# Side chains at the interface of a minibinder and a DUF4279 protein

The target is a DUF4279 domain-containing protein from Acuticoccus kalidii. Its site centres on two β-strands, flanked by loops and helices, that pair with the first and sixth strands of a 70-residue minibinder.

Target sequence: MQDSHRVWLTIGSTELSSGAAIGQLIGLEPNNQPRRPNAPPRKVFNLESDLEISEHAPMEDHLRWLVDRTRERSEVIRRTCSRPEFWANILIQIVTDQFRGDFNVPHSLLLKIAELGVDIHFSVISEAGDVDDEEIIL

Starting binder: MLTIEYEVDKKGNITVGIKLDGEIIVPKVKPSKKKYSYENDDYSIEIKAKLIDPKKGRSELNIFLRLFLN

This is the structural model for those sequences.
């Protein structure tokens, strides 16, 4: 099974309880809007790379996707997320069934992500553990 | 280049190491036995482990990085 990758920007606010409203403030459209007409609005702003490129694409592609998506608004995002009524983070996540591996963040992408002024959360989810029901035959 | 290296044992425990340009900045640690924290003038790193589903050997290791702008 191929590794699964995602890079998400999340921005929330105590003053703006709508991801769309936060998006209007920073000049970007969130990409995970409700699909159903009666679903409640998302309370936070999200940019989720795996909604637009394959989760099996390399992690670098997901990182570059976020950088490209935010490039023109980087200063507005940094200023907004520095205000006390806002919080934000960038999730960089791999889901793997391999017993070993790595992923890389090139310096140029790390610097571009850091310019957003947002805390970075790396996550490794392992599904490689040796526990399944097939070992209980009887 | 920032490299996050991981190893997973048969029970799903995750060991992670972090290198910057080939230099080890966080040696491989197993946070399930202790929490790893390191801070200098340029950054703060915290590493925590979480078991999600021990019956399926699914676990999560989280690395929280804050860069200090000067």

All structures and binding effects here are computed, and only experiments could confirm them. Every swap is in the binder, and each variant is compared with the parent sequence, meaning the best design so far.

## The paired strands

What is your call on p.Lys55Phe with p.Asn62Phe: keep, cut, or indifferent? Loop residue Lys55 grazes target Asp132, and sixth-strand Asn62 hydrogen-bonds to target His121.

Cut; predicted binding worsens. Phe55 finds no steady partner, and Phe62 rests on target Ser123. Losing the hydrogen bond may matter, though neither swap is tested alone.

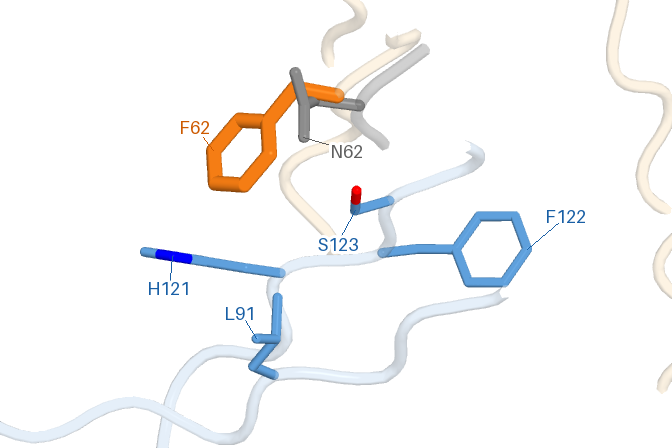
The p.Asn62Phe swap near target His121 and Ser123, with the old side chain gray, the new one orange and target residues blue. In every panel, a dashed line is a polar contact in that particular model; the text counts only contacts that most of the models share.

If p.Met1Tyr and p.Val8Tyr go in, is the complex more or less stable? Terminal Met1 touches target Asn104 and Pro106, while first-strand Val8 meets target Phe99, Ser126 and Ala128.

Less stable, by prediction. Tyr1 keeps the same partners, but Tyr8 loses Ala128, and binder Leu2, Tyr6 and Ile14 each lose hydrophobic packing. The added bulk may unsettle the strand.

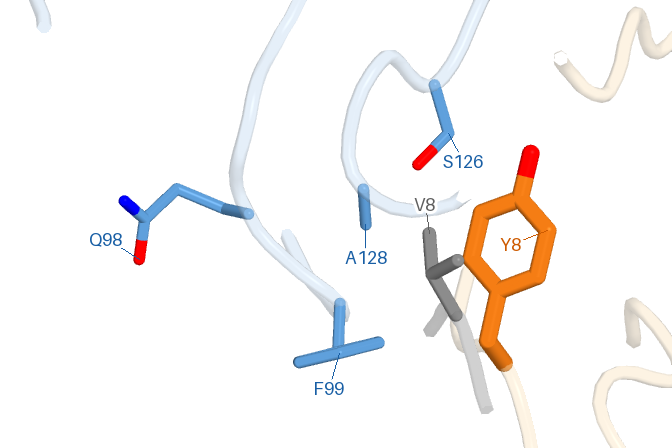
The p.Val8Tyr swap beside target Phe99, Ser126 and Ala128.

Do p.Tyr6Asn and p.Leu65Trp reduce affinity? First-strand Tyr6 hydrogen-bonds to target Thr96 and lies against Ile94, Arg100, Gly101, Asp102 and Val124. Sixth-strand Leu65 touches target Ile120 and Phe122.

Yes, predicted affinity falls. Trp65 preserves leucine's contacts, whereas Asn6 keeps only the backbone bond to target Gly101. The missing ring is the likelier cause.

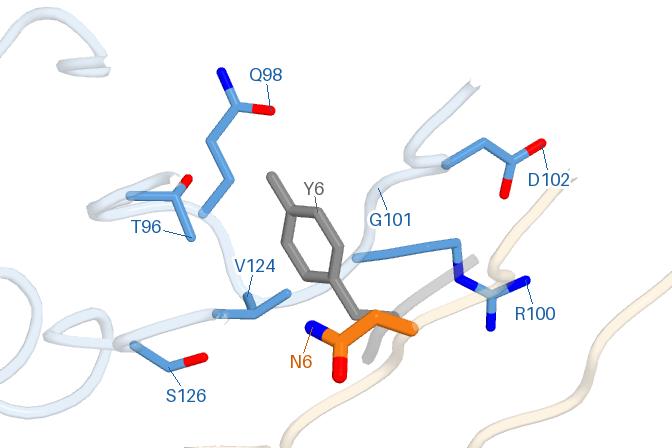
The p.Tyr6Asn swap among target Thr96, Gly101 and Val124.

Do p.Ile52Gly and p.Leu61Phe strengthen the binder's hold? Fifth-strand Ile52 brushes target Ile125, and sixth-strand Leu61 pairs its backbone with target Val124.

No, modelled binding gets weaker. Gly52 has no steady contact, and Phe61 keeps the pairing. The contacts explain little, although glycine generally destabilizes strands.

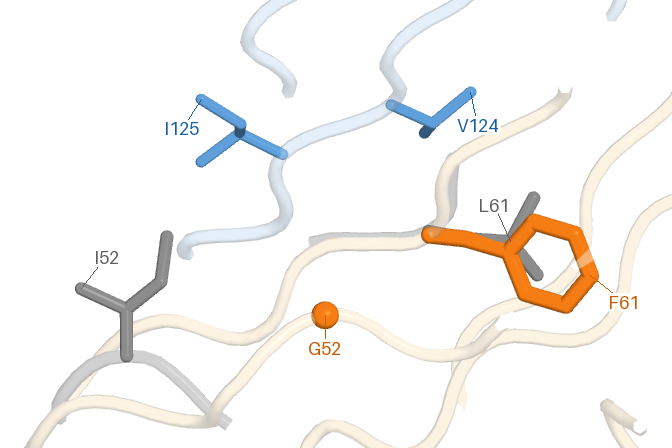
The p.Leu61Phe and p.Ile52Gly swaps near target Val124 and Ile125.

## The sixth strand and its neighbours

Would you keep, cut, or be indifferent to p.Gly57Ala with p.Phe64Arg? On the sixth strand, Gly57 skims the target around Ser126 to Gly129, and Phe64 leans on target His121.

Keep; predicted binding improves, and both swaps enter the parent sequence. Ala57 meets target Gly129, while Arg64 retains His121 and forms a salt bridge with target Asp119. Binder Glu7 also bridges to target Arg100. Charge pairing and a snugger fit may both contribute.

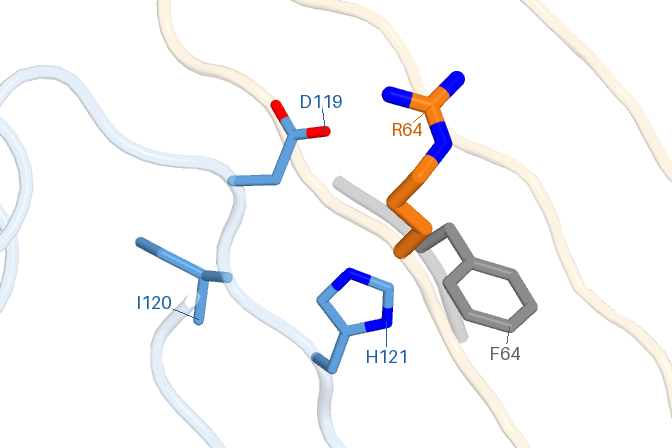
The p.Phe64Arg swap beside target Asp119, Ile120 and His121.

With p.Lys56Ala and p.Glu60Pro, is the complex more or less stable? Loop residue Lys56 touches target Asp130 and bonds to its backbone. Mid-strand Glu60 hydrogen-bonds to target Ser123 and rests on Ile125.

Far less stable in the model. The binder shifts, Ala56 loses its contact, and Pro60 keeps only Ile125. Proline lacks a polar tip and tends to distort strands, which may explain part of the loss.

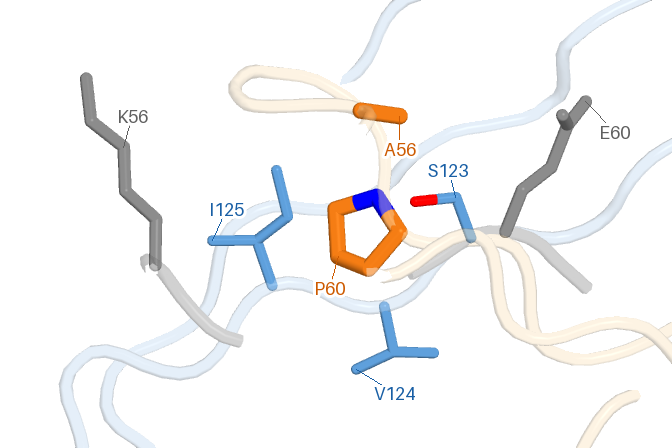
The p.Glu60Pro and p.Lys56Ala swaps near target Ser123 and Ile125, with the old binder overlaid on the new pose.

Does p.Ile52Leu reduce affinity? Binder Ile52 has only a glancing contact with target Ile125.

No, predicted affinity stays about level, and the parent sequence retains isoleucine. Leu52 touches Ile125 just as lightly, so these similar side chains seem interchangeable here.

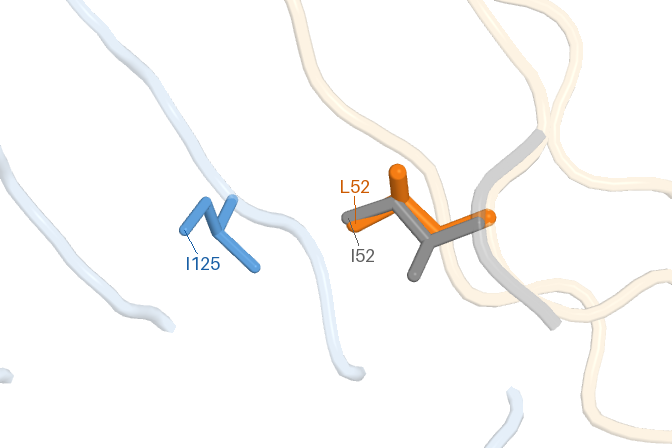
The p.Ile52Leu swap next to target Ile125.

Does p.Glu60Leu strengthen the hold? Binder Glu60 offers target Ser123 a hydrogen bond while lying along Ile125.

No, computed binding gets much weaker. Leu60 touches both residues but cannot make that bond, and binder Leu2 loses target Phe122. Packing alone apparently cannot replace the polar interaction.

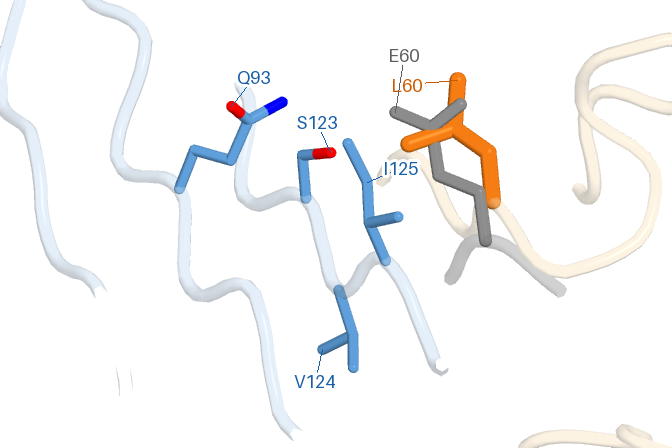
The p.Glu60Leu swap near target Gln93, Ser123 and Ile125.

What is your call on p.Leu69Phe: keep, cut, or indifferent? Leu69, in the binder's tail, touches Ala114 and Glu115 of the target.

Indifferent; predicted binding is flat, and leucine stays. Phe69 contacts only Ala114, suggesting that a ring adds little at this edge.

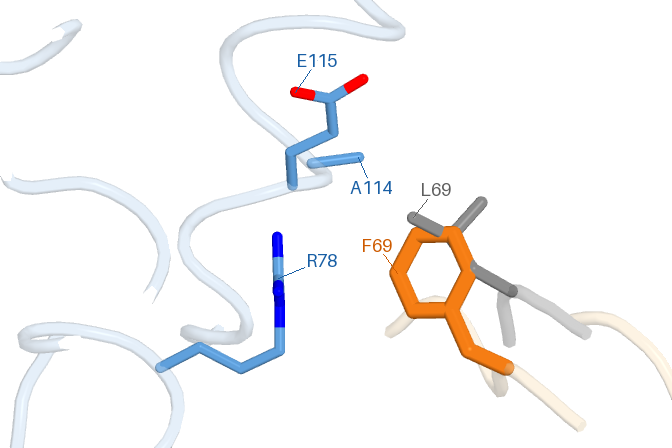
The p.Leu69Phe swap near target Arg78, Ala114 and Glu115.

If p.Leu61Val goes in, is the complex more or less stable? Binder Leu61 both touches target Val124 and pairs with its backbone.

More stable, by prediction, so valine joins the parent sequence. Val61 keeps only the backbone bond. Binder Tyr6 regains target Ile94 and its bond to Thr96, while binder Arg64 loses its salt bridge. Small, β-branched valine favors strands and may help the interface settle.

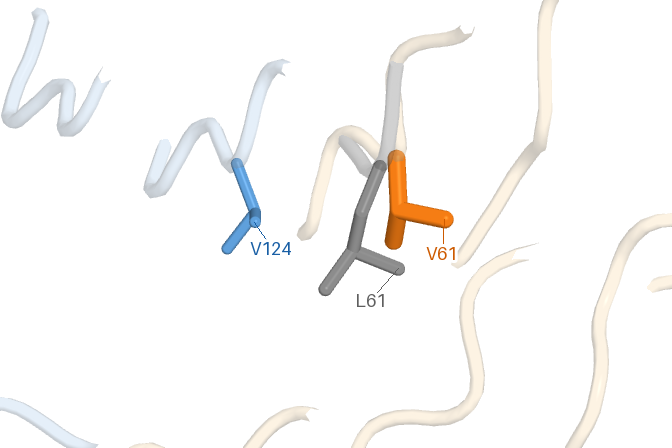
The p.Leu61Val swap opposite target Val124.

Does p.Glu60Asp reduce affinity? It keeps the charge but shortens the side chain that reaches target Ser123 and Ile125.

Yes, predicted affinity drops sharply. Asp60 loses both partners and merely grazes target His121 and Phe122. Taken with the leucine and proline variants, this suggests that both reach and a polar tip matter.

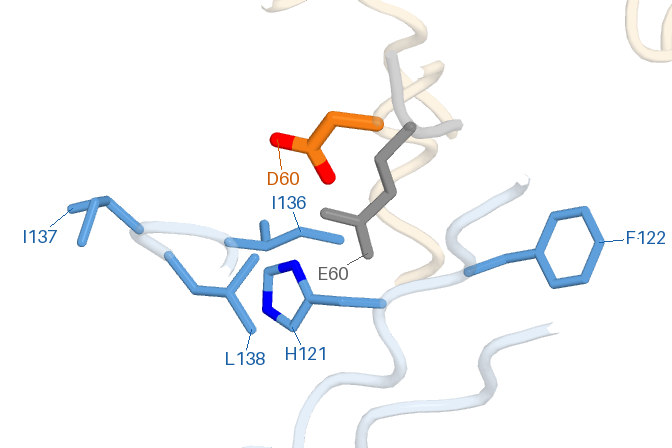
The p.Glu60Asp swap near target His121 and Phe122, with the old binder overlaid on the new pose.

## Around target Phe122 and Val124

Do p.Tyr6Ala and p.Asn62Tyr strengthen the hold? Binder Tyr6 covers the patch around target Ile94, Thr96 and Val124, and binder Asn62 bonds to target His121.

No, modelled binding is much weaker. Ala6 makes backbone bonds and touches Val124 but loses most of the ring's contacts. Tyr62 only brushes target Phe122. Either loss could be responsible.

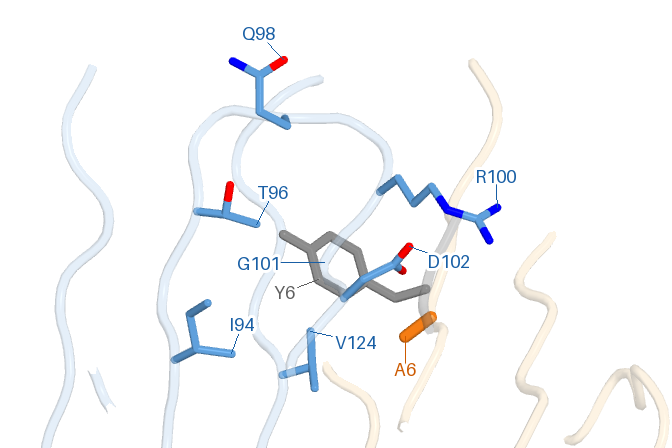
The p.Tyr6Ala swap among target Ile94, Thr96 and Val124.

Is p.Val61Tyr one to keep, cut, or treat with indifference? Binder Val61 meets target Val124 through its backbone.

Cut; predicted binding worsens greatly. Tyr61 stays paired, but binder Asn62 moves from target His121 to Ser123, and binder Ile52 leaves target Ile125. A large ring probably displaces its neighbours, which also fits the earlier phenylalanine result.

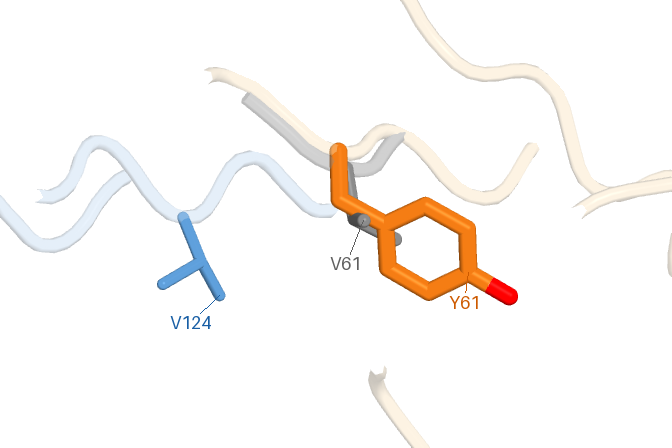
The p.Val61Tyr swap opposite target Val124.

With p.Leu2Ile and p.Arg58Phe, is the complex more or less stable? First-strand Leu2 pairs with target Val105 and touches Leu110 and Phe122. Sixth-strand Arg58 forms a salt bridge with target Glu127.

Much less stable, as computed. Ile2 loses Phe122, and Phe58 lies along target Ile125 to Glu127 without the bridge. Altered branching and lost charge are both plausible causes.

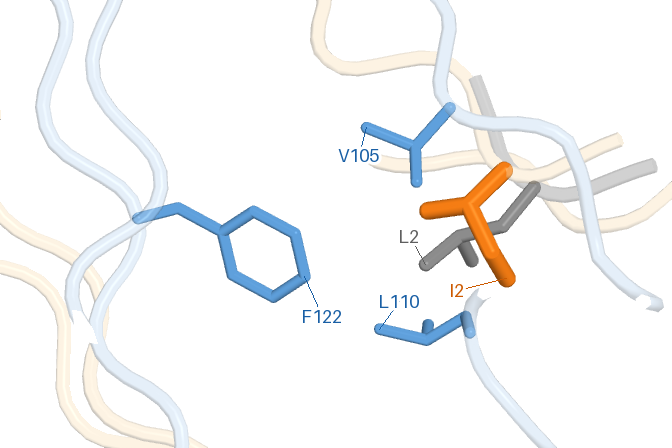
The p.Leu2Ile swap among target Val105, Leu110 and Phe122.

Do p.Leu2Arg and p.Arg66Trp reduce affinity? Binder Leu2 sits against target Leu110 and Phe122, while sixth-strand Arg66 pairs its charge with target Asp119.

Yes, predicted affinity falls steeply. The binder cannot be placed reliably, so its new contacts are unknown. Putting charge into a hydrophobic patch and removing a salt bridge could each be costly.

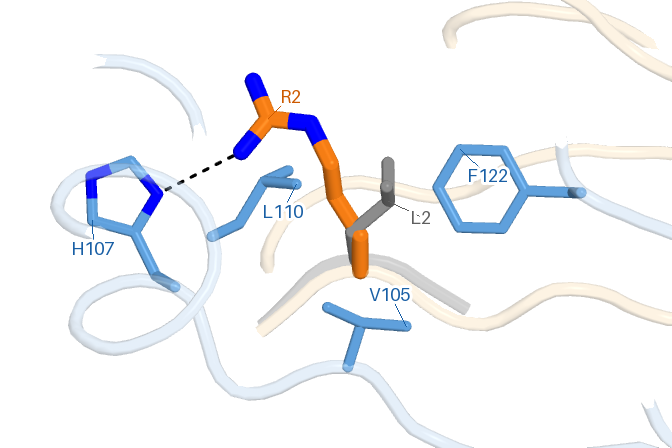
The p.Leu2Arg swap with target His107, Leu110 and Phe122.

## The flanking loops and helix

Do p.Ile14Met and p.Asp21His strengthen the hold? Second-strand Ile14 touches target Val124 and Ser126, and loop residue Asp21 hydrogen-bonds to His107 in a target helix.

No, binding is expected to weaken. Met14 keeps both partners, but His21 touches His107 without bonding, and binder Asn62 loses target His121. The missing hydrogen bonds may account for the decline.

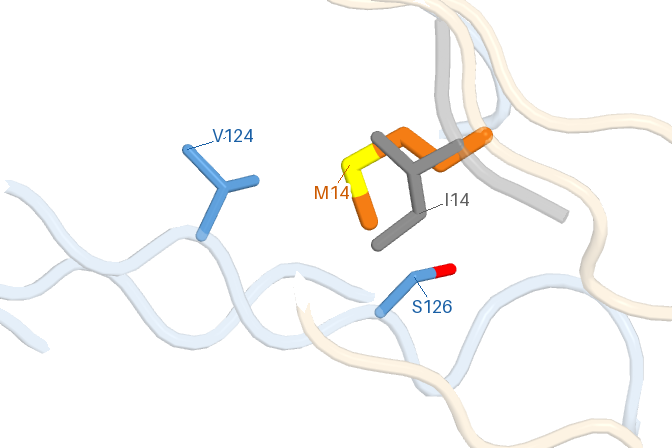
The p.Ile14Met swap beside target Val124 and Ser126.

What about p.Glu7Asp with p.Leu20Met: keep, cut, or indifferent? First-strand Glu7 now only skims target Phe99 and Arg100, and second-strand Leu20 grazes target His107.

Cut; predicted binding is far worse. Asp7 gains a salt bridge with Arg100, and Met20 brushes target Leu110, but binder Asn62, Arg64 and Leu65 lose packing. The local contacts do not explain so large a drop.

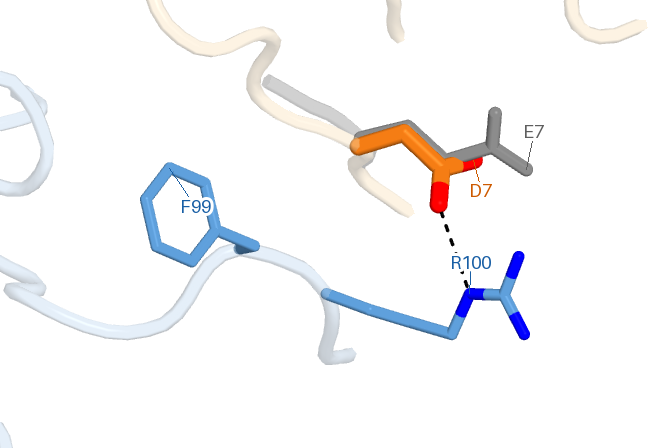
The p.Glu7Asp swap near target Phe99 and Arg100.

If p.Leu65Arg and p.Leu69Gln go in, is the complex more or less stable? Binder Leu65 pairs with target Ile120 and nestles against it and Phe122. Binder Leu69 now just reaches target Gly117.

Far less stable, by prediction. The binder shifts, with Arg65 touching target Leu111 and Ala114 and bridging to Glu115, while Gln69 has no steady partner. The new bridge probably cannot repay the lost strand pairing and hydrophobic contact.

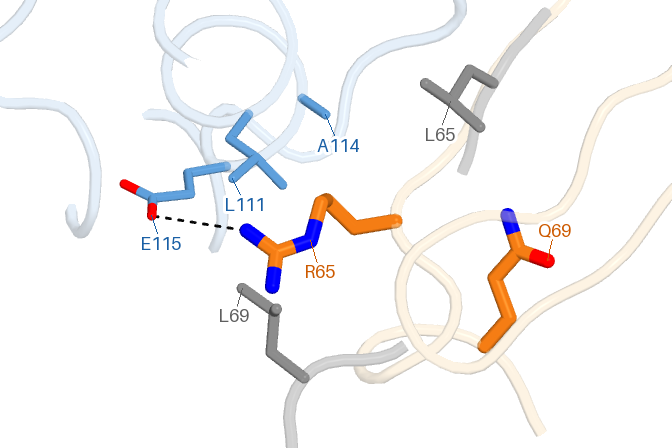
The p.Leu65Arg and p.Leu69Gln swaps near target Leu111, Ala114 and Glu115, with the old binder overlaid on the new pose.

Does p.Arg64Tyr reduce affinity? Binder Arg64 lies against target Asp119 and His121, though without a salt bridge in this parent sequence.

Yes, computed affinity falls greatly. Tyr64 keeps His121 but loses Asp119. A positive charge near that acid likely helps even without a bridge, consistent with the earlier variant that replaces phenylalanine.

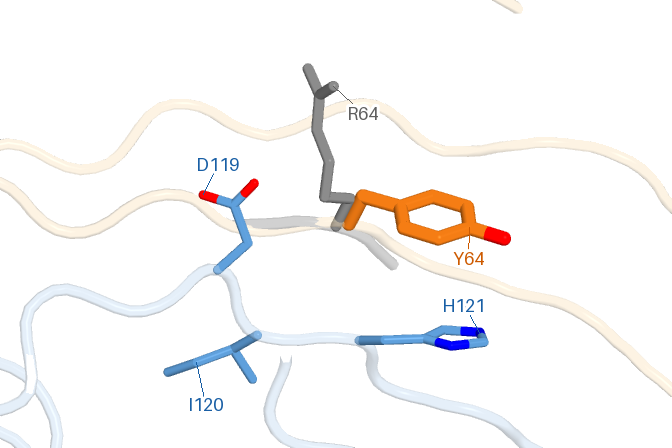
The p.Arg64Tyr swap beside target Asp119, Ile120 and His121.

## The whole interface

The best design carries p.Gly57Ala, p.Leu61Val and p.Phe64Arg, and is predicted to bind far better than the starting binder.

Final binder: MLTIEYEVDKKGNITVGIKLDGEIIVPKVKPSKKKYSYENDDYSIEIKAKLIDPKKARSEVNIRLRLFLN

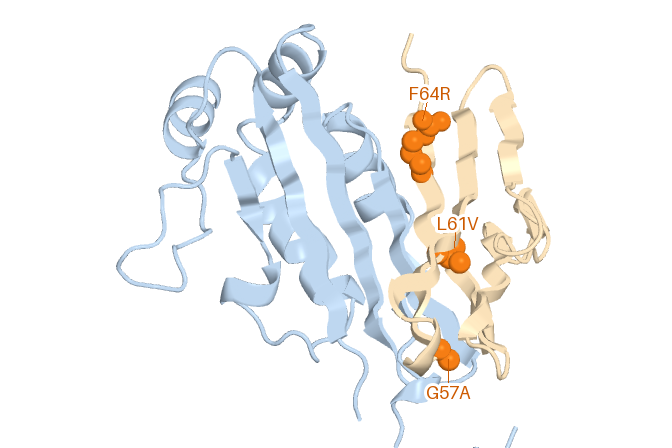
The final complex, with the target pale blue, the binder pale orange and side chains that differ from the start as orange spheres.

The predictions favor a binder whose first and sixth strands stay paired with the target's backbone. Along the first, they favor Leu2 against target Leu110 and Phe122, and Tyr6 spanning the patch around target Thr96. Along the sixth, they favor hydrophobic Leu65 and polar Asn62, with Arg58 and Arg66 facing target Glu127 and Asp119. These preferences, like that for binder Ala57, come from paired swaps and are less certain.

Single swaps give firmer guidance: glutamate at binder position 60 to reach target Ser123, compact valine at position 61, and arginine at position 64 beside target Asp119. Binder positions 52 and 69 each tolerate another hydrophobic residue. The predictions disfavor rings at 61, shorter or nonpolar side chains at 60, small residues at 6, charge at 2 or 65, and new salt bridges that come at the expense of strand pairing.